Redesigning a small helical binder against dihydrofolate reductase

The target is dihydrofolate reductase from a member of the Salinivirgaceae, an enzyme that uses NADPH to reduce dihydrofolate to tetrahydrofolate. The site poses a mixed chemical problem. Greasy and aromatic side chains sit close to several positively charged lysines, with exposed backbone and a few polar groups between them. A binder therefore has to bury hydrophobic surface without leaving charges or polar groups poorly matched. Here the binder is a 78-residue helical miniprotein. The structures and the verdicts on binding alike were computed, not measured in a laboratory.

Target sequence: MKQKAEIAMIVAADQADGIGEDNNLPWHISADLKRFKALTTGHTIVMGRKTWESLPKKPLPNRKNVVLTRNSNFNAAGATVIHDPEELQNIAKNHDKIFIIGGAEIYRIFYPKARYLYLTRIKDRFECDTYLDFYNPKHWQTTYESNTLTDEKTNMEYQFINLKKKP

Starting binder sequence: ESFIAAYFKNLGKMFEESDRLASEIIEEAKKGKVPDSFSEEEIEEILDILEDFELLVDDEPYSDDDINILIKLAEAKR

Predicted starting complex, target first:
Amino acid sequence: MKQKAEIAMIVAADQADGIGEDNNLPWHISADLKRFKALTTGHTIVMGRKTWESLPKKPLPNRKNVVLTRNSNFNAAGATVIHDPEELQNIAKNHDKIFIIGGAEIYRIFYPKARYLYLTRIKDRFECDTYLDFYNPKHWQTTYESNTLTDEKTNMEYQFINLKKKP
Amino acid sequence: ESFIAAYFKNLGKMFEESDRLASEIIEEAKKGKVPDSFSEEEIEEILDILEDFELLVDDEPYSDDDINILIKLAEAKR
């Protein structure tokens, strides 16, 4: 029997579970980028069109890039384009971990199937227009929790929290 | 737009500016000129952005010698 790849979500959220605001980033935390790279390198990453278009280099190297979009004519050189979440099982290699990296609709689609959640908790509140409104902490067991960390350039406080779906 | 998408766009913009400034500073330093228009903090910010971009995209646009030029200039301004 073929083992399925496991789905993980990787997301940064403020204290109100905000995950985005229109055309603005309230922080830049190099440690979060290092964590993102360390977790995702060698694995598959799955994103929506807007996240793909935001990448400063396409594809992100050393990761299989997958774009999920309803646009049947969408072309993403360097990525595998899928139009149905179920196609993902045919793309990921056995024993691979699949990282859902956003945006909000992509998180919502994969949240019911996610086995792992890699959360960066930003210890502040921003005026967000997008939230993890489907996230229920009771679904998850904490497996790792960092101390509260401070970004020296911005004085932003944050915490890395790894979670596993409860049985 | 999610924070991750905004982060990637912002890093891309910051890299384009930092790349331009780093190239200018390194070129002038190699001609024996000491760029006085940049503070220690500005040079350190350039270095941090270059490092973050290189980390994300696994690309090293500057040699170790060129990076050392920037490091030494920042140190000299302390």
């Amino acid at each position: 029997m073929k083992q399925k790849a496991e789905i993980a979500m990787i997301v940064a959220a403020d204290q109100a579970d905000g995950i985005g605001e229109d055309n603005n980033l309230p922080w830049h935390i190099s440690a979060d980028l290092k964590r993102f790279k360390a977790l995702t390198t060698g694995h598959t990453i799955v994103m929506g069109r807007k996240t793909w278009e935001s990448l400063p280099k396409k594809p992100l190297p050393n990761r299989k890039n997958v774009v999920l979009t309803r646009n049947s004519n969408f072309n993403a050189a360097g990525a595998t384009v899928i139009h149905d979440p179920e196609e993902l099982q045919n793309i990921a290699k056995n024993h691979d971990k699949i990282f859902i990296i956003g945006g909000a609709e992509i998180y919502r689609i994969f949240y019911p199937k996610a086995r792992y959640l890699y959360l960066t908790r930003i210890k502040d509140r921003f005026e967000c227009d997008t939230y993890l409104d489907f996230y229920n902490p009771k679904h998850w067991q904490t497996t790792y929790e960092s101390n509260t960390l401070t970004d020296e350039k911005t004085n932003m406080e944050y915490q890395f929290i790894n979670l596993k779906k409860k049985p | 737009e999610s924070f991750i998408a905004a982060y990637f766009k912002n890093l891309g913009k910051m890299f384009e500016e930092s790349d331009r400034l780093a190239s200018e500073i390194i070129e002038e330093a190699k001609k024996g000129k000491v760029p006085d228009s940049f503070s220690e903090e500005e040079i350190e910010e350039i270095l941090d952005i270059l490092e973050d971009f290189e980390l994300l995209v696994d690309d090293e646009p500057y040699s170790d010698d060129d990076i050392n030029i920037l490091i030494k200039l920042a140190e000299a301004k302390r």

In the starting model, the binder's first helix placed Phe3, Tyr7 and Phe8 against the target, while its second helix contributed Asp52, Phe53, Leu55 and Leu56. Just after that helix, the binder's Asp58 formed a salt bridge with the target's Lys37. This design was the first baseline; each trial below was compared with the best design so far.

Trial 1 combined two mutations, F3I in the first helix and V57I near the end of the second. Predicted affinity fell sharply, and the baseline stayed. Phe3 had rested against the target's Ile19, Gly20, Leu25, Trp27 and Cys128, and Val57 against Lys57. With both changes the model found no dependable placement, so there were no new contacts to compare. Losing the aromatic ring at position 3 may have mattered, but the pair cannot be separated.

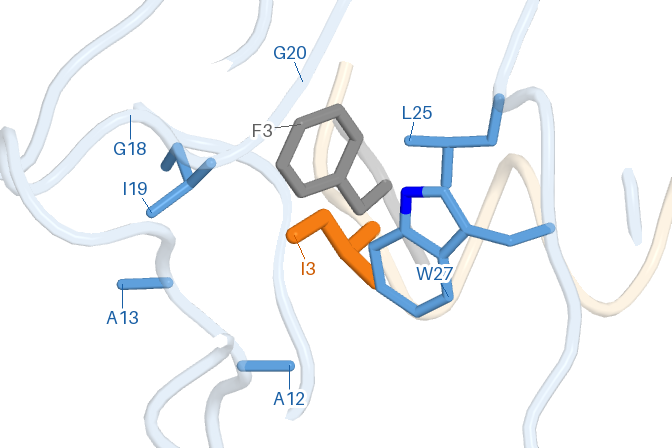
F3I, with the old side chain in gray, the new one in orange and target residues including Ile19, Leu25 and Trp27 in blue. Here and below, any dashes link polar atoms that lie close in one sampled model; some don't hold up in repeat predictions, and the text doesn't count them.

Trial 2 paired D48S in the second helix with D59E in the loop after it. Predicted affinity was essentially unchanged, so the baseline was kept. Asp48 had formed a salt bridge with the target's Lys153; Ser48 made a hydrogen bond to it instead. Asp59 had only grazed the target's Lys57, whereas Glu59 formed a salt bridge with it. A weaker link at one site and a stronger one at the other may have offset each other.

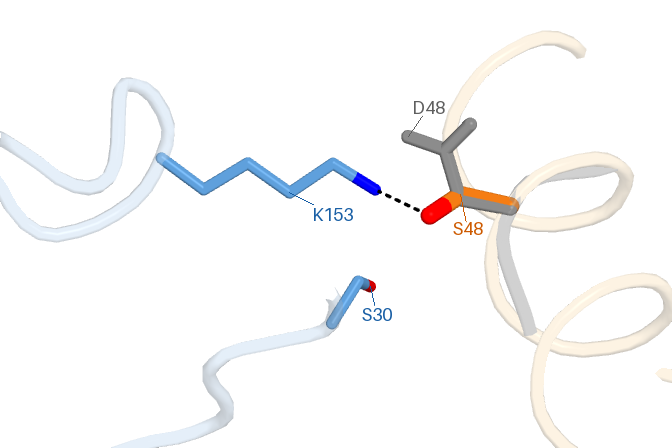
D48S beside the target's Ser30 and Lys153.

Trial 3 joined N10W in the first helix to D48V in the second. Predicted affinity rose, and the double mutant became the baseline. Asn10 had scarcely met the target's Leu25; Trp10 lay against both Leu25 and His28. Val48 gave up the salt bridge with Lys153 and made only slight contact there. Elsewhere, the binder's Tyr7 side chain gained a hydrogen bond to the backbone of Ile29, while the backbone bonds from Glu1 to Glu21 and from Ala5 to Ser54 disappeared. The larger aromatic surface at position 10 is a plausible source of the gain, though this trial alone could not assign it.

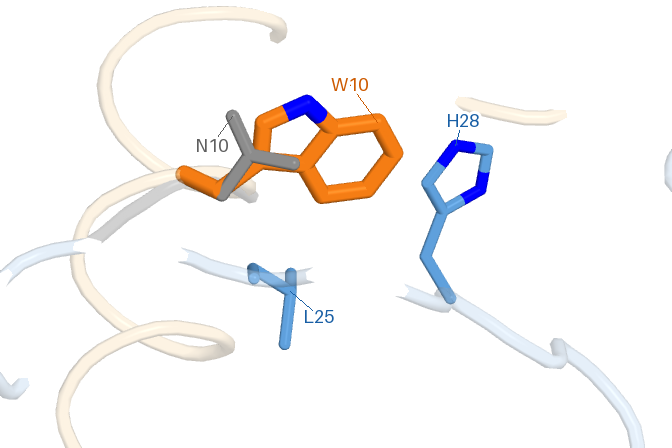
N10W beside the target's Leu25 and His28.

Trial 4 tested F53I, in the second helix. The mutation lowered predicted affinity, and the baseline was retained. Both Phe53 and Ile53 rested against the target's Pro56, so the list of contacts does not explain the loss. One inference is that a flat aromatic ring covers proline better than a branched aliphatic chain does.

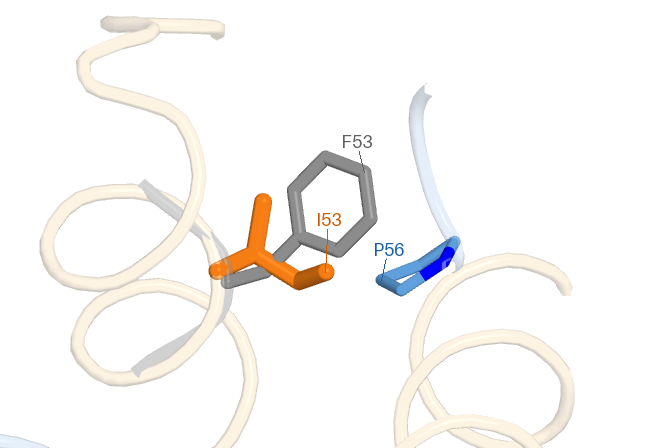
F53I facing the target's Pro56.

Trial 5 made two mutations in the first helix, F3L and F8N. Predicted affinity dropped steeply, leaving the baseline in place. Phe3 had covered Ile19, Gly20, Pro26, Trp27 and Cys128 of the target, and Phe8 had reached Phe36, Thr51, Ser54, Leu55 and Pro56. The mutant gave no reliable pose. Removing two aromatic rings, one of them for a polar amide, probably weakened the hydrophobic contact, but the share owed to each is unknown.

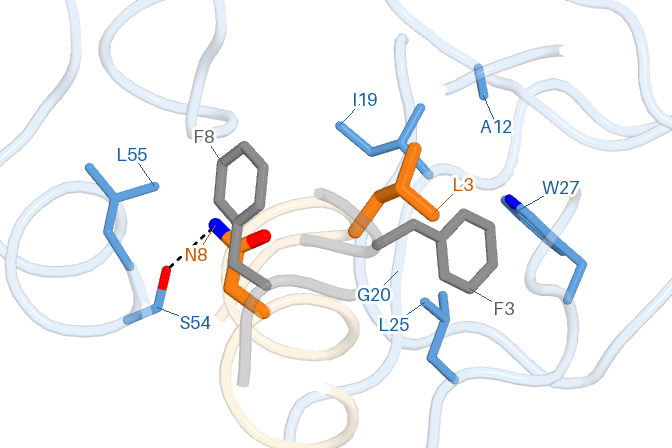
F3L and F8N, with target residues including Ile19, Trp27 and Leu55.

Trial 6 tried E51D in the second helix. Predicted affinity held level, and the baseline did not change. Glu51 had only brushed the target's Lys34, and Asp51 had no lasting contact with the target. The shorter acid probably cost little because there was so little contact to lose.

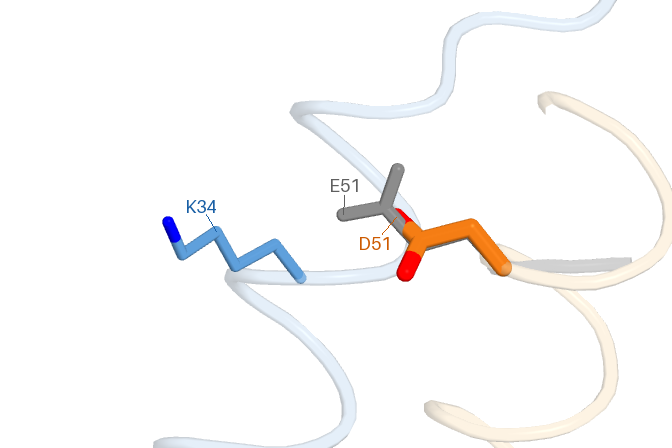
E51D near the target's Lys34.

Trial 7 made the same kind of swap at the start of the second helix, E44D. No real difference in predicted affinity resulted, and the baseline carried on. Glu44 had made marginal contact with the target's Lys153, which Asp44 did not keep. As before, a side chain this loosely engaged probably contributed little.

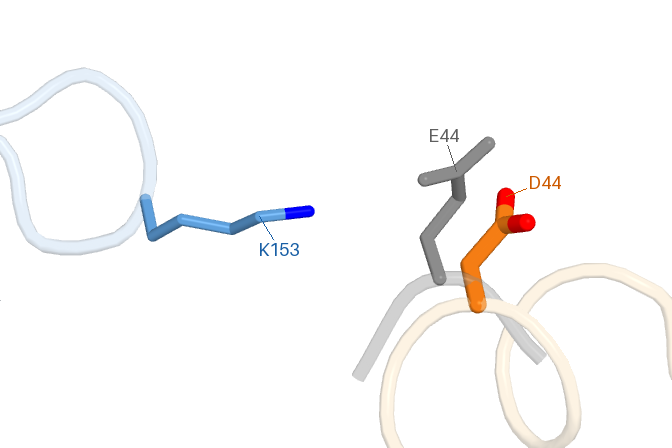
E44D near the target's Lys153.

Trial 8 introduced I4Y in the first helix. Up went predicted affinity, and this design became the baseline. Ile4 had just touched the target's Thr51 and Ile101. Tyr4 instead lay against Ile10, Val11, Ala12 and Asp32, and also formed a hydrogen bond to Asp32. Tyrosine probably suits this spot because it pairs a broad ring with a polar hydroxyl. The binder's Ala5 backbone regained its hydrogen bond to Ser54, and its Asp59 gained a salt bridge with Lys57, while Phe8 lost contact with Pro56.

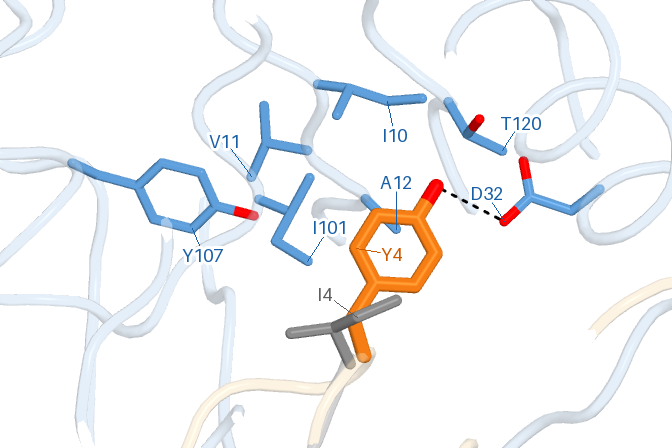
I4Y among target residues including Ile10, Val11, Ala12 and Asp32.

Trial 9 enlarged a small side chain in the first helix with A6L. Predicted affinity stayed about where it was, so the baseline stood. Ala6 had touched the target's Leu25; Leu6 added contacts with Glu21 and Asn23. The backbone pairing between the binder's Glu1 and the target's Glu21 returned as well. The extra contacts brought no clear benefit, perhaps because much of the added greasy surface met polar or charged neighbors.

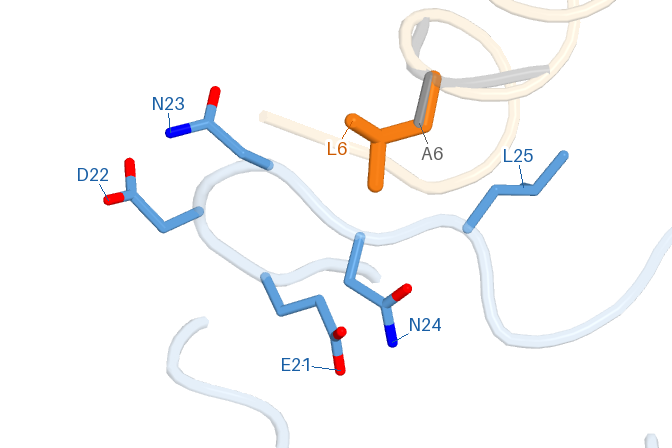
A6L beside the target's Glu21, Asn23 and Leu25.

Trial 10 replaced two acids with hydrophobic residues: D52F in the second helix and D58L in the following loop. Predicted affinity fell heavily, and the baseline was kept. Asp52 had made a hydrogen bond to the target's Ser30; Phe52 still lay against Ser30 and Leu33 but lost that bond. Asp58 had formed a salt bridge with Lys37 and a hydrogen bond to Asn62, while Leu58 merely rested against those two residues. The lost polar and charged pairings are a likely cause, with the two mutations' shares unresolved.

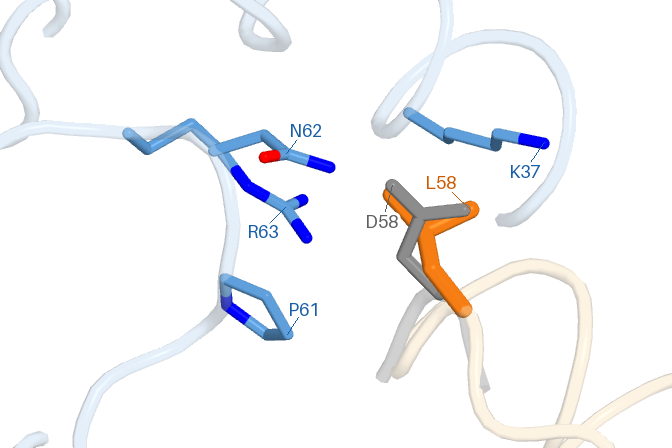
D58L beside the target's Lys37, Pro61 and Asn62.

Trial 11 shortened a side chain in the second helix with L55V. The predictions gave it higher affinity, making it the new baseline. Leu55 had rested against the target's Lys34 alone, whereas Val55 met Leu33, Lys34 and Lys37. The binder's nearby Glu51 also gained a salt bridge with Lys34. The smaller hydrophobic group may simply fit this crowded spot better.

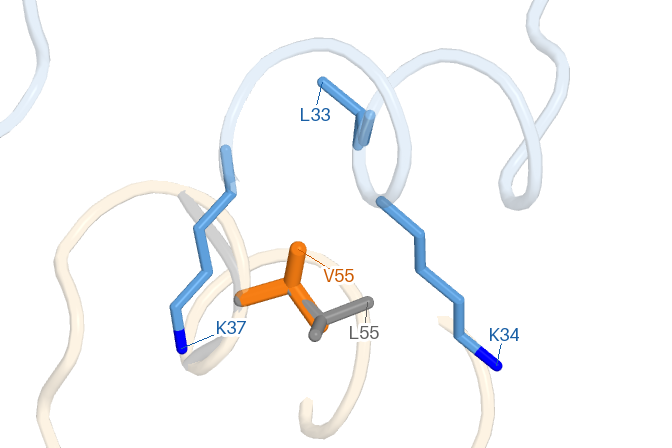
L55V beside the target's Leu33, Lys34 and Lys37.

Trial 12 returned position 10 to its starting residue through W10N. Predicted affinity fell, and the baseline was unchanged. Trp10 had covered the target's Leu25 and His28; Asn10 shifted to Pro26, where its side chain formed a hydrogen bond to the backbone. The binder's Phe3 also lost its contacts with Pro26 and Trp27. Because this was a single mutation, it supports a favorable role for Trp10 in this background, probably through its large aromatic surface.

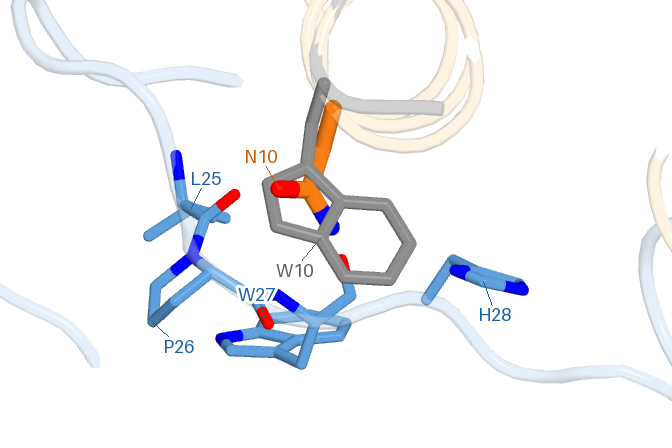
W10N beside the target's Leu25, Pro26 and His28.

Trial 13 placed a polar amide in the second helix with V55N. The result was a fall in predicted affinity, and the baseline remained. Val55 had touched Leu33, Lys34 and Lys37 of the target; Asn55 kept the first two but lost Lys37. The binder's Asp58 also lost its contact with Pro61. A polar group probably makes poorer use of this partly greasy patch.

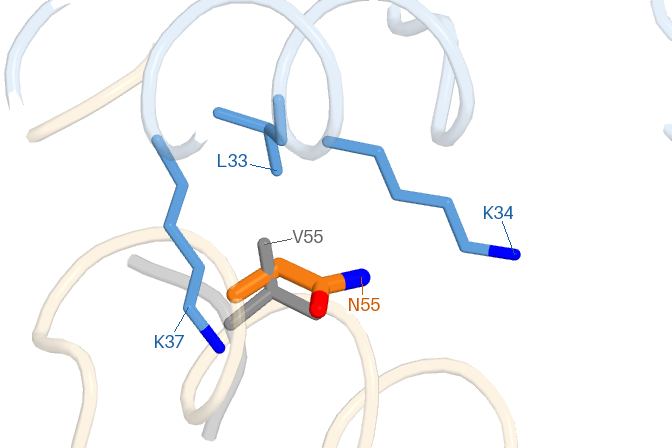
V55N beside the target's Leu33, Lys34 and Lys37.

Trial 14 tested A6L again, now on the newer baseline. Predicted affinity again barely moved, and the baseline was kept. Where Ala6 had touched the target's Leu25, Leu6 also reached Glu21, Asn23 and Asn24. This time the Ala5 backbone bond to Ser54 was lost, while the Glu1 pairing with Glu21 returned. As in the earlier test, the added bulk met mostly polar surroundings, which may explain why it gained nothing.

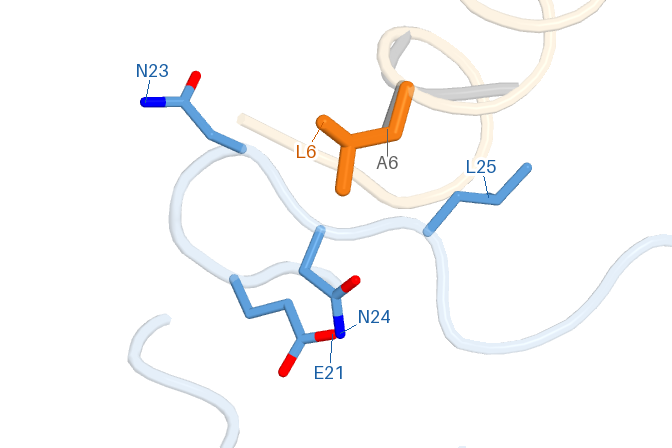
A6L beside the target's Glu21, Asn23, Asn24 and Leu25.

Trial 15 put an acid among the lysines with V55D. Predicted affinity declined, so the baseline did not move. Asp55 formed a salt bridge with the target's Lys34 and still touched Leu33, but Val55's contact with Lys37 was gone, as was Asp58's with Pro61. The new charge pair evidently did not make up for what was lost, perhaps because this position relies on hydrophobic contact.

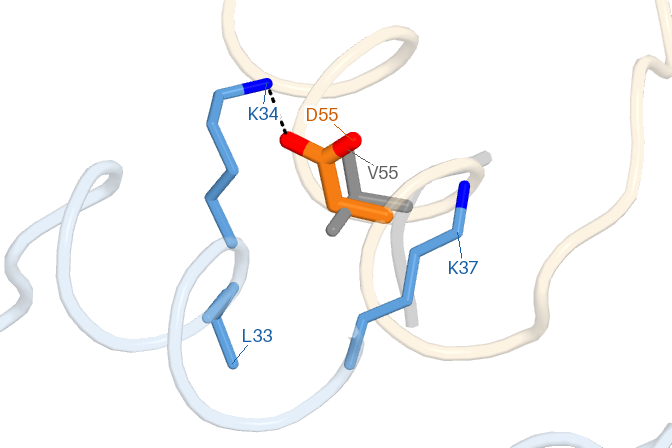
V55D beside the target's Leu33, Lys34 and Lys37.

The best design was therefore the one from trial 11, which carries I4Y, N10W, D48V and L55V. Its predicted affinity was far higher than the starting design's, and its modelled interface was confident.

Final binder sequence: ESFYAAYFKWLGKMFEESDRLASEIIEEAKKGKVPDSFSEEEIEEILVILEDFEVLVDDEPYSDDDINILIKLAEAKR

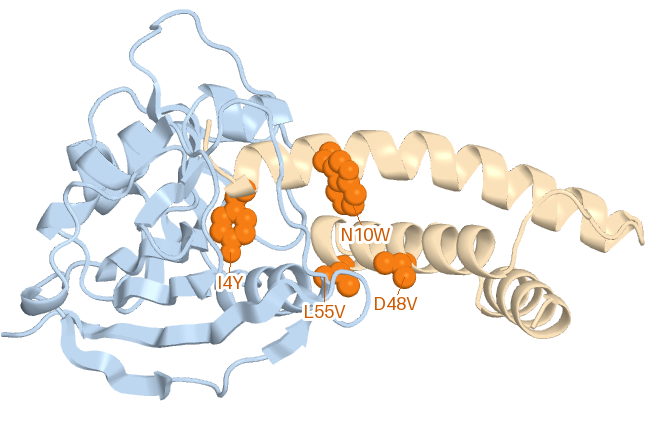
The whole final complex, with the target in pale blue, the binder in pale orange and the side chains that differ from the start as orange spheres.

For this target, the predictions favor an aromatic face on the binder's first helix. Tyrosine at position 4 combines ring contact with a hydrogen bond to Asp32, and tryptophan at position 10 covers Leu25 and His28 better than asparagine does. Phenylalanine looks valuable at position 3, since both aliphatic replacements failed badly, though each had a partner mutation. Keeping Phe8 is also prudent, on weaker evidence. Position 6 accepts alanine or leucine about equally.

On the second helix, the predictions favor phenylalanine over isoleucine at position 53, against Pro56. Position 55 calls for a compact hydrophobic residue: valine did better than leucine, asparagine or aspartate, even though aspartate gained a salt bridge. Acids at positions 52 and 58 match Ser30, Lys37 and Asn62, and replacing both with hydrophobic residues is best avoided, although their separate effects are unknown. The benefit of Val48 is likewise unproven, because it was never tested apart from Trp10. The broader lesson is to place aromatic or compact hydrophobic groups where the surface is greasy, keep acids where they already have good partners, and not expect a new charge pair to repay lost hydrophobic contact.